# Tuning a minibinder against a glyoxalase-like domain

The target is a glyoxalase-like domain-containing protein from Streptosporangiales, and the binder is an 84-residue minibinder.

Target sequence: MIDCVGHPHSLALFWSEALGRPIQGAAEGCFIDLHEGESGLSLFFQKSSAPQQTKGRLHLHLNPVEGTLAGEVERLARLGATVVSSHARGSDLGWVVLADPEGNEFCVDSSDAEVSAFQDRYLSEG

Starting binder: LHFFNYFGKALGRGISLALDLEGREFRVYLRVRPEGNFRVFEIYVESPRGRITTFEHWVPKSERFTLSAFRRFLLERRREILAN

Modelled complex:
């Protein structure tokens, strides 16, 4: 669940654009499905005054197919995300921790293209 | 086995999950299958050391399994997760 102190539909729009998935449901509560197709885990957006979670946090990792980690971070920043921290994994791979417009943290990892390019170099050395 | 990301890709993006629990990050994987009037979630939680704890969760098709509900499910089982 993504808690929303502001307007739930506005936060849903951010995630719809970030994930490239449609918003579903009624105005009082809307959803974005995380499983391709239907019938799986979903993000639910509703107005909440509940305090932020301080114990045990379940968060998303986004794995871009094409492009670069840096490019995806720039895209998400233009949509309203804020960079929290950056982490390296070896020389060319890594991940970035971001916050959505309501401060919910999520991560973006190196793209599939970046991982594949690294793997292709590794295989060609045999 | 491809325990990793079964969320598929829309507009060039894959999605997976991480659980931060007591300062440690666990990787979380889901598979979903239909079973009569239920969706059955096969849940795999990988510790930083690579150990996997597994759970199964049955959700009626009339209900939606949200990330919030999933978080509560995992926190209720945190002792077993932390043991690995």
């Amino acid at each position: 669940m993504i808690d929303c102190v502001g307007h739930p539909h506005s936060l849903a729009l951010f995630w719809s654009e970030a994930l490239g998935r449609p918003i579903q449901g009624a105005a009082e509560g809307c959803f974005i499905d995380l499983h391709e197709g239907e019938s799986g885990l979903s993000l639910f957006f509703q107005k909440s005054s509940a305090p932020q979670q301080t114990k045990g946090r379940l968060h998303l990792h986004l794995n871009p197919v094409e492009g670069t980690l840096a490019g995806e971070v720039e895209r998400l920043a233009r949509l309203g995300a804020t960079v929290v921290s950056s982490h390296a994994r070896g020389s060319d791979l890594g991940w970035v921790v971001l916050a959505d417009p309501e401060g919910n943290e999520f991560c973006v990892d190196s793209s599939d293209a970046e991982v594949s390019a690294f793997q292709d170099r590794y295989l060609s050395e045999g | 086995l491809h325990f990793f990301n079964y969320f598929g890709k829309a507009l060039g993006r894959g999605i997976s999950l991480a659980l931060d629990l007591e300062g440690r990050e666990f990787r979380v994987y889901l598979r979903v299958r239909p079973e009569g009037n239920f969706r059955v979630f096969e849940i795999y939680v990988e510790s930083p050391r690579g150990r996997i704890t597994t759970f199964e969760h049955w959700v009626p098709k009339s209900e939606r399994f949200t990330l919030s509900a999933f978080r509560r499910f995992l926190l209720e089982r945190r002792r077993e997760i932390l043991a690995n």

The site centers on the target's strand from Arg57 to Pro64. It also takes in the loop and strand from Glu38 to Phe44, the nearby Phe31 to Leu34, and helix residues such as Leu19 and Glu72. All structures and outcomes here come from computation, and none is measured by experiment.

## Trial 1: Arg39 to Ser

The binder's Arg39, on its fourth strand, rests against the target's Ser39 and hydrogen-bonds to its backbone. With Ser in its place, is predicted binding tightened or loosened?

Tightened, according to the prediction, and this becomes the best design so far. Serine keeps the backbone hydrogen bond, and the binder's Lys9 gains one to the target's Arg21. A short side chain may make the same link with less flexibility to give up.

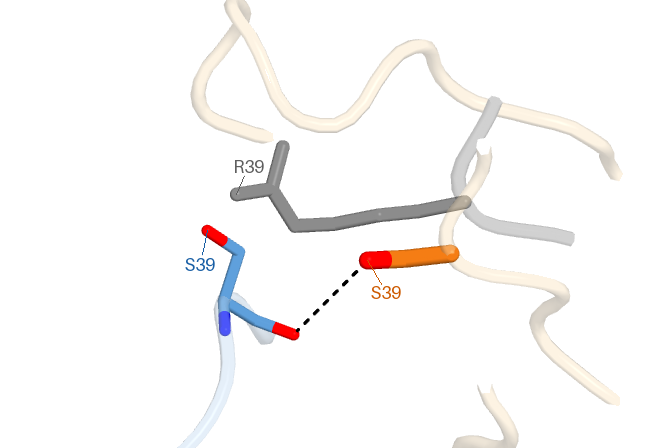
The binder's Arg39 to Ser beside the target's Ser39, with the old side chain gray, the new one orange and target residues blue. Dashes in these pictures mark polar contacts in a single prediction; the text counts only contacts that most of the models share.

## Trial 2: Leu74 to Glu

Leu74, on the binder's first helix, packs against the target's Leu58. Is weaker binding predicted with Glu here?

Yes, much weaker binding is predicted, and the swap is dropped. Glutamate only grazes the target's Arg57, and the binder's Phe7 and Val32 lose touch with the target's His35. A charge is probably a poor replacement in this hydrophobic contact.

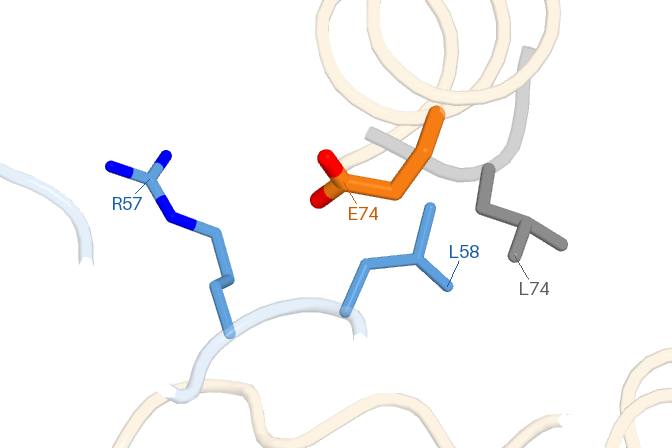
The binder's Leu74 to Glu, with the target's Arg57 and Leu58.

## Trial 3: Ala10 to Leu

Ala10, on the binder's first strand, touches the target's Leu19 and Arg21. How is Leu expected to compare with the best design so far?

Predicted binding is comparable, so Ala stays. Leucine lies against the target's Arg21 and Glu36 but leaves its Leu19, and the binder's Lys9 loses its bond to Arg21. The extra bulk seems merely to trade contacts.

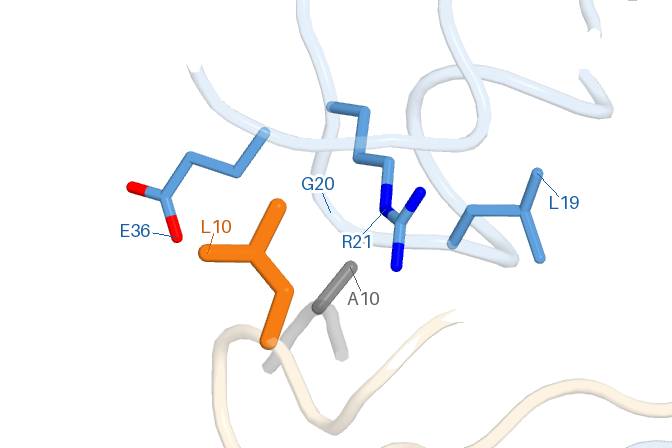
The binder's Ala10 to Leu, with the target's Leu19, Gly20, Arg21 and Glu36.

## Trial 4: Ala18 to Arg

Ala18, on the binder's second strand, pairs backbone to backbone with the target's His59 and packs against it. If only swaps that improve predicted binding are worth keeping, does Arg qualify?

It doesn't; predicted binding is flat. Arginine preserves the pairing and adds a hydrogen bond to the target's His61, while the binder's Arg27 loses a salt bridge to the target's Asp109. Gain and loss may cancel.

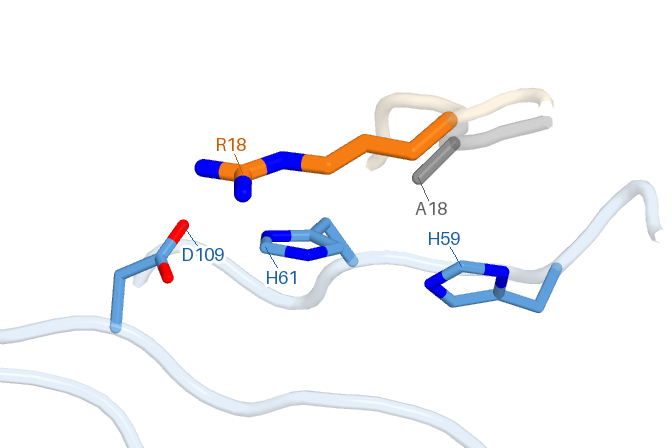
The binder's Ala18 to Arg, with the target's His59, His61 and Asp109.

## Trial 5: Ser16 to Pro

Ser16, on the same binder strand, pairs with the backbone of the target's His61 and hydrogen-bonds to its Asn63. In short, what is the expected effect of Pro?

It is expected to diminish binding, so Ser stays. Proline keeps a backbone bond to His61 and packs on it, but the Asn63 bond goes and the binder shifts. With a rigid ring and no backbone NH, proline probably fits poorly in a paired strand.

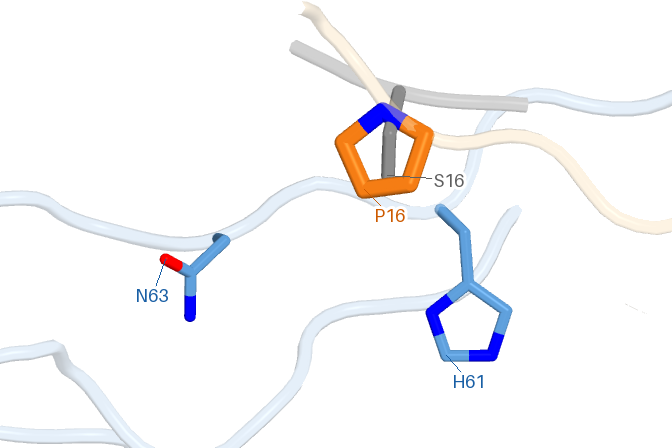
The binder's Ser16 to Pro, with the target's His61 and Asn63.

## Trial 6: Arg13 to Asn

Arg13, also on the binder's second strand, forms a salt bridge with the target's Glu72 and sits near its like-charged Arg75. Is Asn predicted to tighten or loosen binding?

Seemingly neither in the model, so Arg stays. Asparagine hydrogen-bonds to the target's Glu36 instead, and the binder's Lys9 gains a salt bridge to the target's Asp112. Giving up an attraction and a repulsion together may leave little net change.

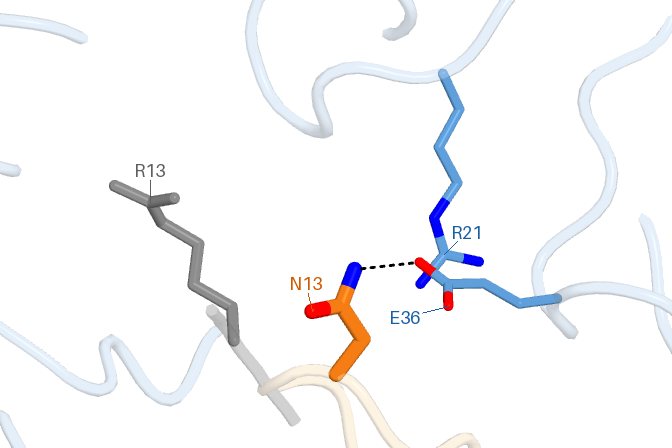
The binder's Arg13 to Asn, with the old binder laid onto the new pose and the target's Arg21 and Glu36 drawn.

## Trial 7: Leu67 to Phe

Leu67, on the binder's first helix, bonds to the backbone of the target's Ser42 and packs on its Leu43 and Leu58. Is the Phe variant expected to bind less well?

No, comparable binding is expected, and Leu is retained. The ring keeps these contacts and reaches the target's His59 and Leu60, but binder hydrogen bonds to the target's Arg21 and Gly56 disappear. There seems to be room for a larger hydrophobic group, without net benefit.

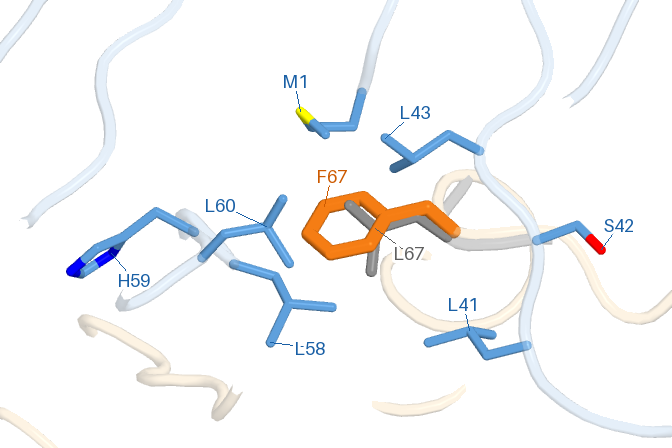
The binder's Leu67 to Phe, with the target's Met1, Leu41 to Leu43, and Leu58 to Leu60.

## Trial 8: Phe70 to Ile

Phe70, on the same binder helix, lies against the target's Leu41 and Leu58. What binding outcome is expected for Ile?

Binding is predicted to be impaired, so Phe stays. Isoleucine hardly reaches either leucine, and the binder's Leu74 also loses contact with Leu58. The smaller side chain probably fills this hydrophobic space less well than the ring.

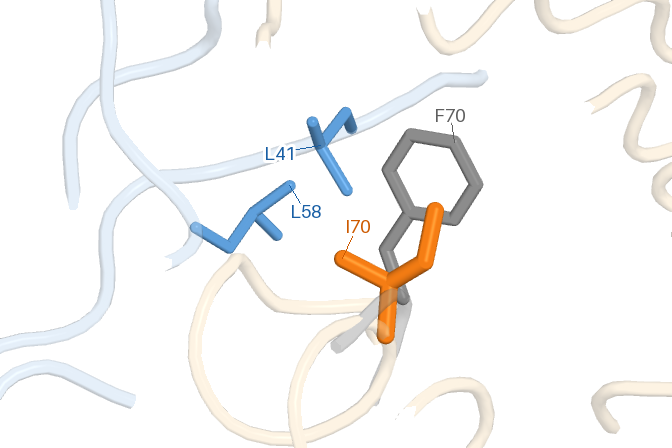
The binder's Phe70 to Ile, with the target's Leu41 and Leu58.

## Trial 9: Ile15 to Leu

Ile15, on the binder's second strand, packs against the target's Leu19 and Leu34. Does Leu earn a place by improving predicted binding?

It does; predicted binding goes up, and this is now the best design so far. Leucine keeps Leu34 and trades the target's Leu19 for its Leu62, while the binder's Arg64 gains a hydrogen bond to the target's Gln24. The two side chains are the same size, so shape is the likely difference.

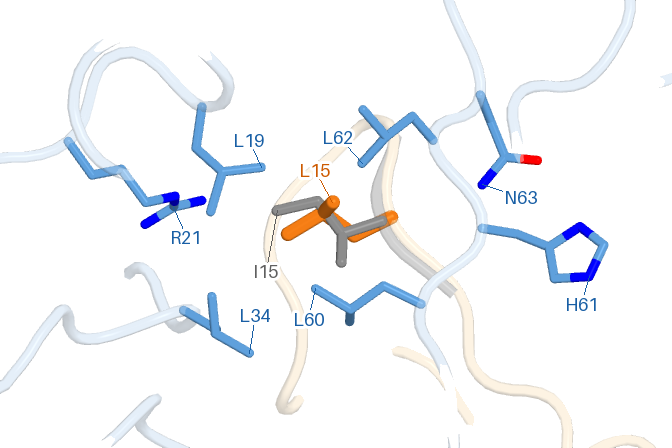
The binder's Ile15 to Leu, with the target's Leu19, Arg21, Leu34, and Leu60 to Asn63.

## Trial 10: Leu17 to Gln

Leu17, midway along the binder's second strand, touches the target's Leu58. What is Gln expected to do to binding?

It is expected to diminish binding greatly and is discarded. The model cannot place this binder with confidence, so no new contacts can be described. A polar amide plausibly disrupts the hydrophobic packing beside the paired strands.

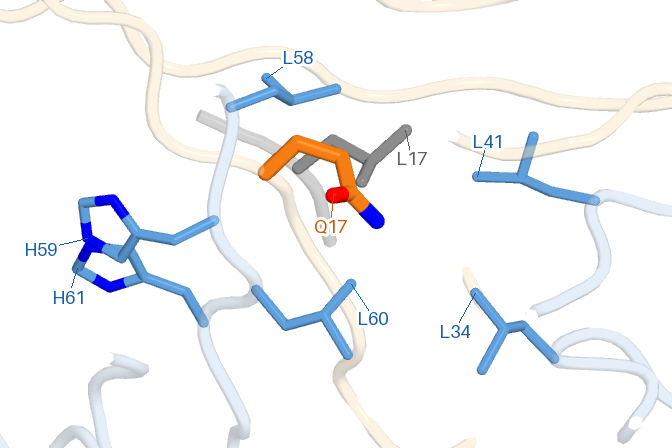
The binder's Leu17 to Gln, with the target's Leu34, Leu41, and Leu58 to His61.

## Trial 11: Val32 to Leu

Val32, on the binder's third strand, rests on the target's Ser39. With Leu here, is modelled binding tightened or loosened?

Loosened, by the look of the prediction, so Val stays. Though larger, leucine only skims the target's Ser39 and Gly40, and the binder's Arg64 stops packing on the target's Ser42. Compact valine, which favors strands, may sit better against this loop.

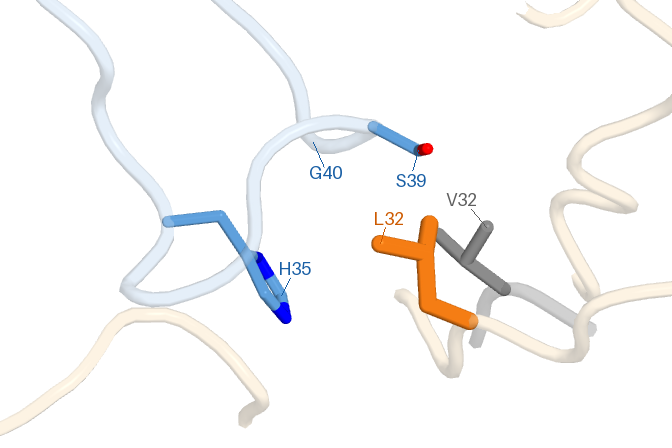
The binder's Val32 to Leu, with the target's His35, Ser39 and Gly40.

## Trial 12: Leu21 to Ser

Leu21, on the binder's second strand, makes only glancing contact with the target's Gly56. Is weaker binding expected with Ser?

Yes, weaker binding is expected, and Leu is kept. Serine makes the same faint contact, and the binder's Ala18 no longer packs on the target's His59. The contacts explain little here; leucine may help support the binder's own fold.

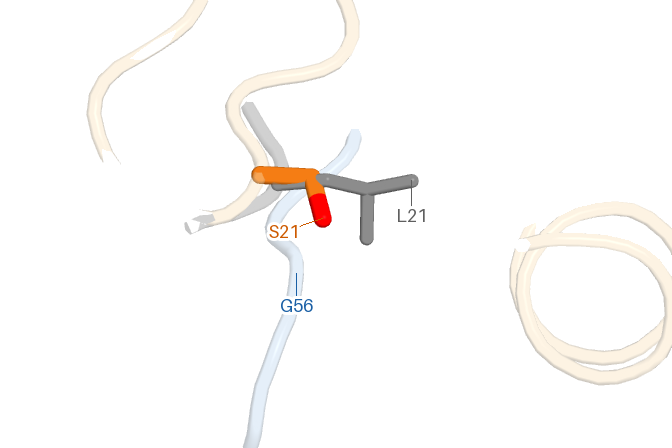
The binder's Leu21 to Ser, with the target's Gly56.

## Trial 13: Phe70 to Leu

The binder's Phe70 still packs on the target's Leu41 and Leu58. How is Leu expected to compare?

Predicted binding is impaired, and Phe again stays. Leucine touches both partners, but the binder's Arg64 loses its contacts with the target's Gln24 and Ser42. Since Ile also falls short, the ring's size or flat shape probably matters beyond simply being hydrophobic.

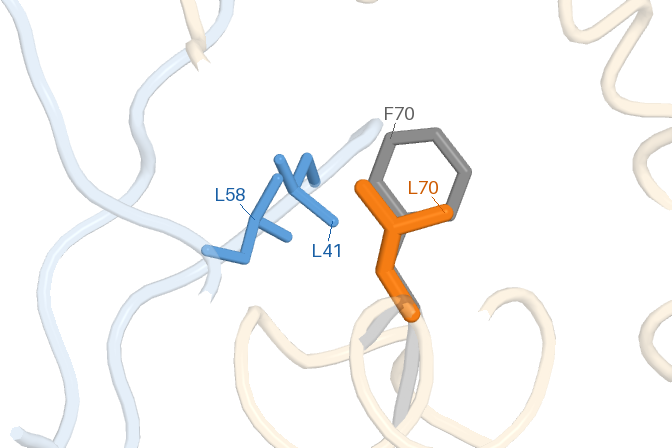
The binder's Phe70 to Leu, with the target's Leu41 and Leu58.

## Trial 14: Phe41 to His

Phe41, on the binder's fourth strand, lies over the target's Gly40. Does His qualify as an improvement?

It doesn't; predicted binding goes down. Histidine still covers Gly40, and the binder's Phe7 even gains packing on the target's Leu34 and Leu41, so the contacts do not account for the drop. A smaller, more polar ring may be less suited to burial here.

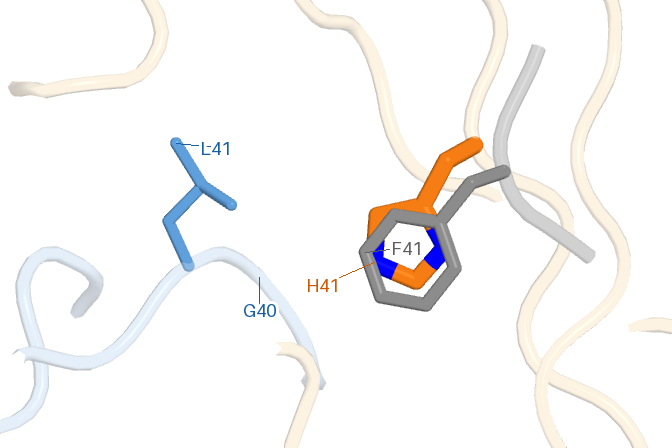
The binder's Phe41 to His, with the target's Gly40 and Leu41.

## Trial 15: Arg64 to Val

Arg64, in a binder loop, forms a salt bridge with the target's Asp33, hydrogen-bonds to its Gln24 and packs on its Phe31 and Ser42. Briefly, what effect is expected from Val?

It is expected to diminish binding, so Arg stays. Valine retains only the Phe31 contact. It has neither the reach nor the charge to engage the polar partners, which probably explains the loss.

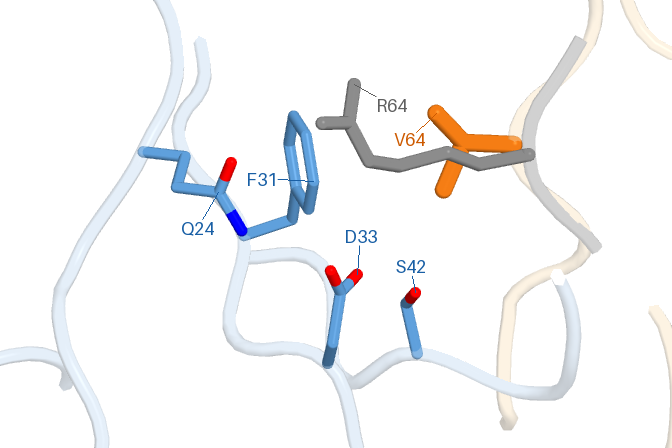
The binder's Arg64 to Val, with the target's Gln24, Phe31, Asp33 and Ser42.

## Trial 16: Leu74 to Lys

The binder's helix residue Leu74 still sits against the target's Leu58. Does Lys tighten or loosen predicted binding?

The prediction is that it loosens binding sharply, so Leu stays. Lysine finds no lasting contact with the target, and the binder's Asp20 loses its hydrogen bond to the target's His59. Both charges now fare badly here, suggesting that the position needs a nonpolar side chain.

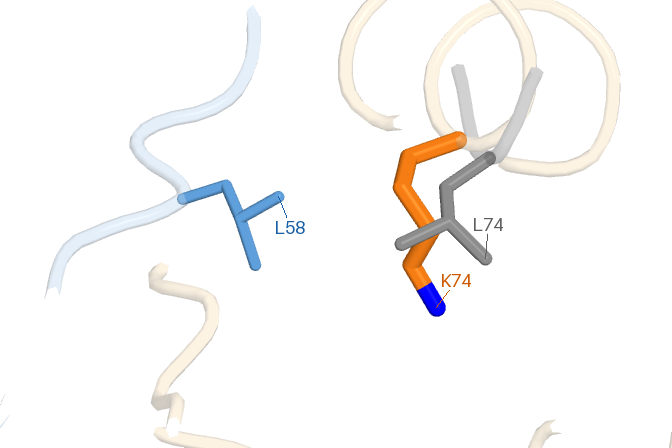
The binder's Leu74 to Lys, with the target's Leu58.

## Trial 17: Ala10 to Leu

In the best design so far, which now carries Leu15, the binder's Ala10 only brushes the target's His35, Gly40 and Leu41. Is weaker binding predicted for Leu in this setting?

Yes, weaker binding is predicted, and Ala remains. Leucine just grazes His35, and hydrogen bonds from the binder's Ser39 and Arg64 to the target are lost. The same swap was neutral in trial 3, so the extra bulk appears to bring no benefit, with a cost that depends on its surroundings.

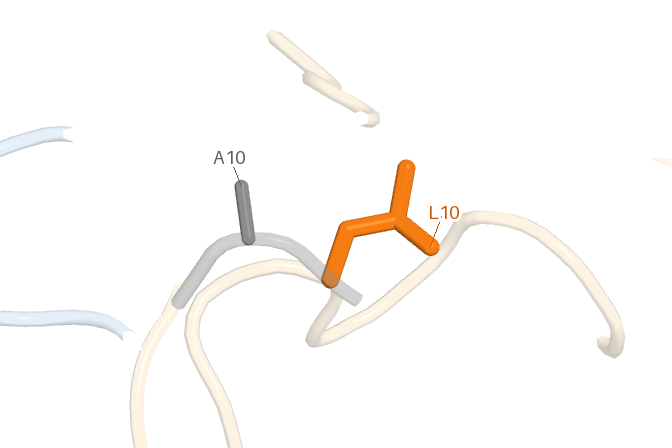
The binder's Ala10 to Leu, with the old binder laid onto the new pose and no target residue near enough to draw.

## Trial 18: Gly14 to Asn

Gly14, on the binder's second strand, pairs with the backbone of the target's Asn63. What outcome is expected for Asn?

Binding is predicted to improve, making this the best design so far. Asparagine keeps the pairing, packs on Asn63 and adds hydrogen bonds to both Asn63 and the target's Asp112. The binder's Tyr6 also bonds to Asn63, though its Ser16 no longer does. The amide probably satisfies polar groups that glycine cannot reach.

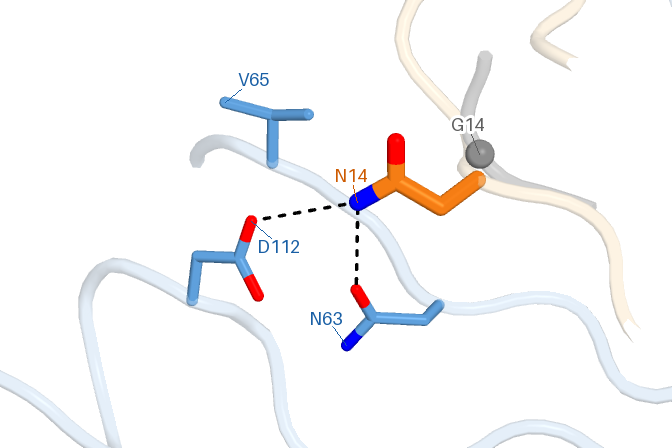
The binder's Gly14 to Asn, with the target's Asn63, Val65 and Asp112.

## Trial 19: Leu15 to Phe

With Asn14 beside it, the binder's Leu15 only lightly touches the target's Leu19, Leu34, His61 and Leu62. Does Phe make the cut as an improvement?

It doesn't; predicted binding goes down. The ring packs on all three leucines, but the binder's Tyr6, Ala10 and Arg13 lose contacts with the target's Asn63, Leu19 and Leu62, respectively. Given that Leu also beats Ile, fit seems to count for more than bulk here.

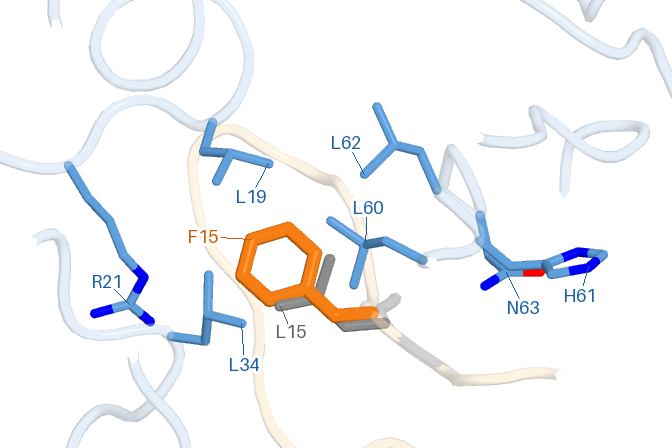
The binder's Leu15 to Phe, with the target's Leu19, Arg21, Leu34, and Leu60 to Asn63.

## The final design and what the target wants

The overall best comes from trial 18 and carries Arg39 to Ser, Ile15 to Leu and Gly14 to Asn. Its interface is modelled with confidence, and it is predicted to bind far better than the starting design.

Final binder: LHFFNYFGKALGRNLSLALDLEGREFRVYLRVRPEGNFSVFEIYVESPRGRITTFEHWVPKSERFTLSAFRRFLLERRREILAN

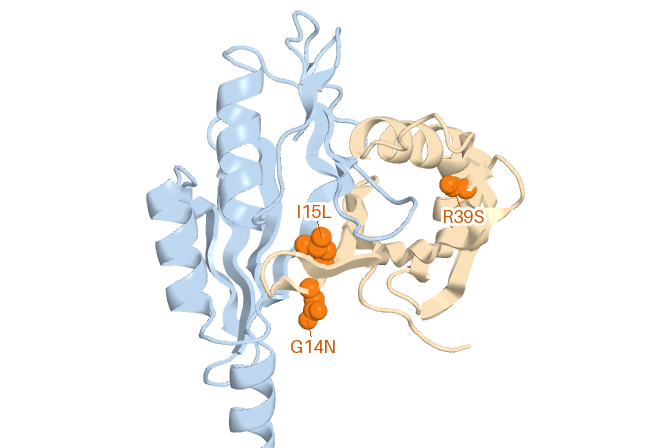
The whole final complex, with the target pale blue, the binder pale orange and the side chains that differ from the start as orange spheres.

The predictions favor a binder that extends the target's sheet, with binder positions 14, 16, 18 and 20 pairing with the target's Asn63, His61, His59 and Arg57. Beside this seam, they favor hydrophobic cover for the target's Leu58 and Leu41, supplied by the binder's Leu17, Phe70 and Leu74, with either Leu or Phe at 67. Elsewhere on the binder, Leu is preferred at 15 and 21, Val at 32 and Phe at 41.

Polar side chains are favored where they meet specific partners: the binder's Asn14 with the target's Asn63 and Asp112, its Ser39 with the target's Ser39, and its Arg64 with the target's Asp33 and Gln24. Binder positions 13 and 18 tolerate the swaps tried.

The swaps to avoid most, by these predictions, are a charge at binder position 74 and polar Gln at 17. Proline at 16, smaller side chains at 64 and 70, and extra bulk at 10, 15 and 32 are also disfavored.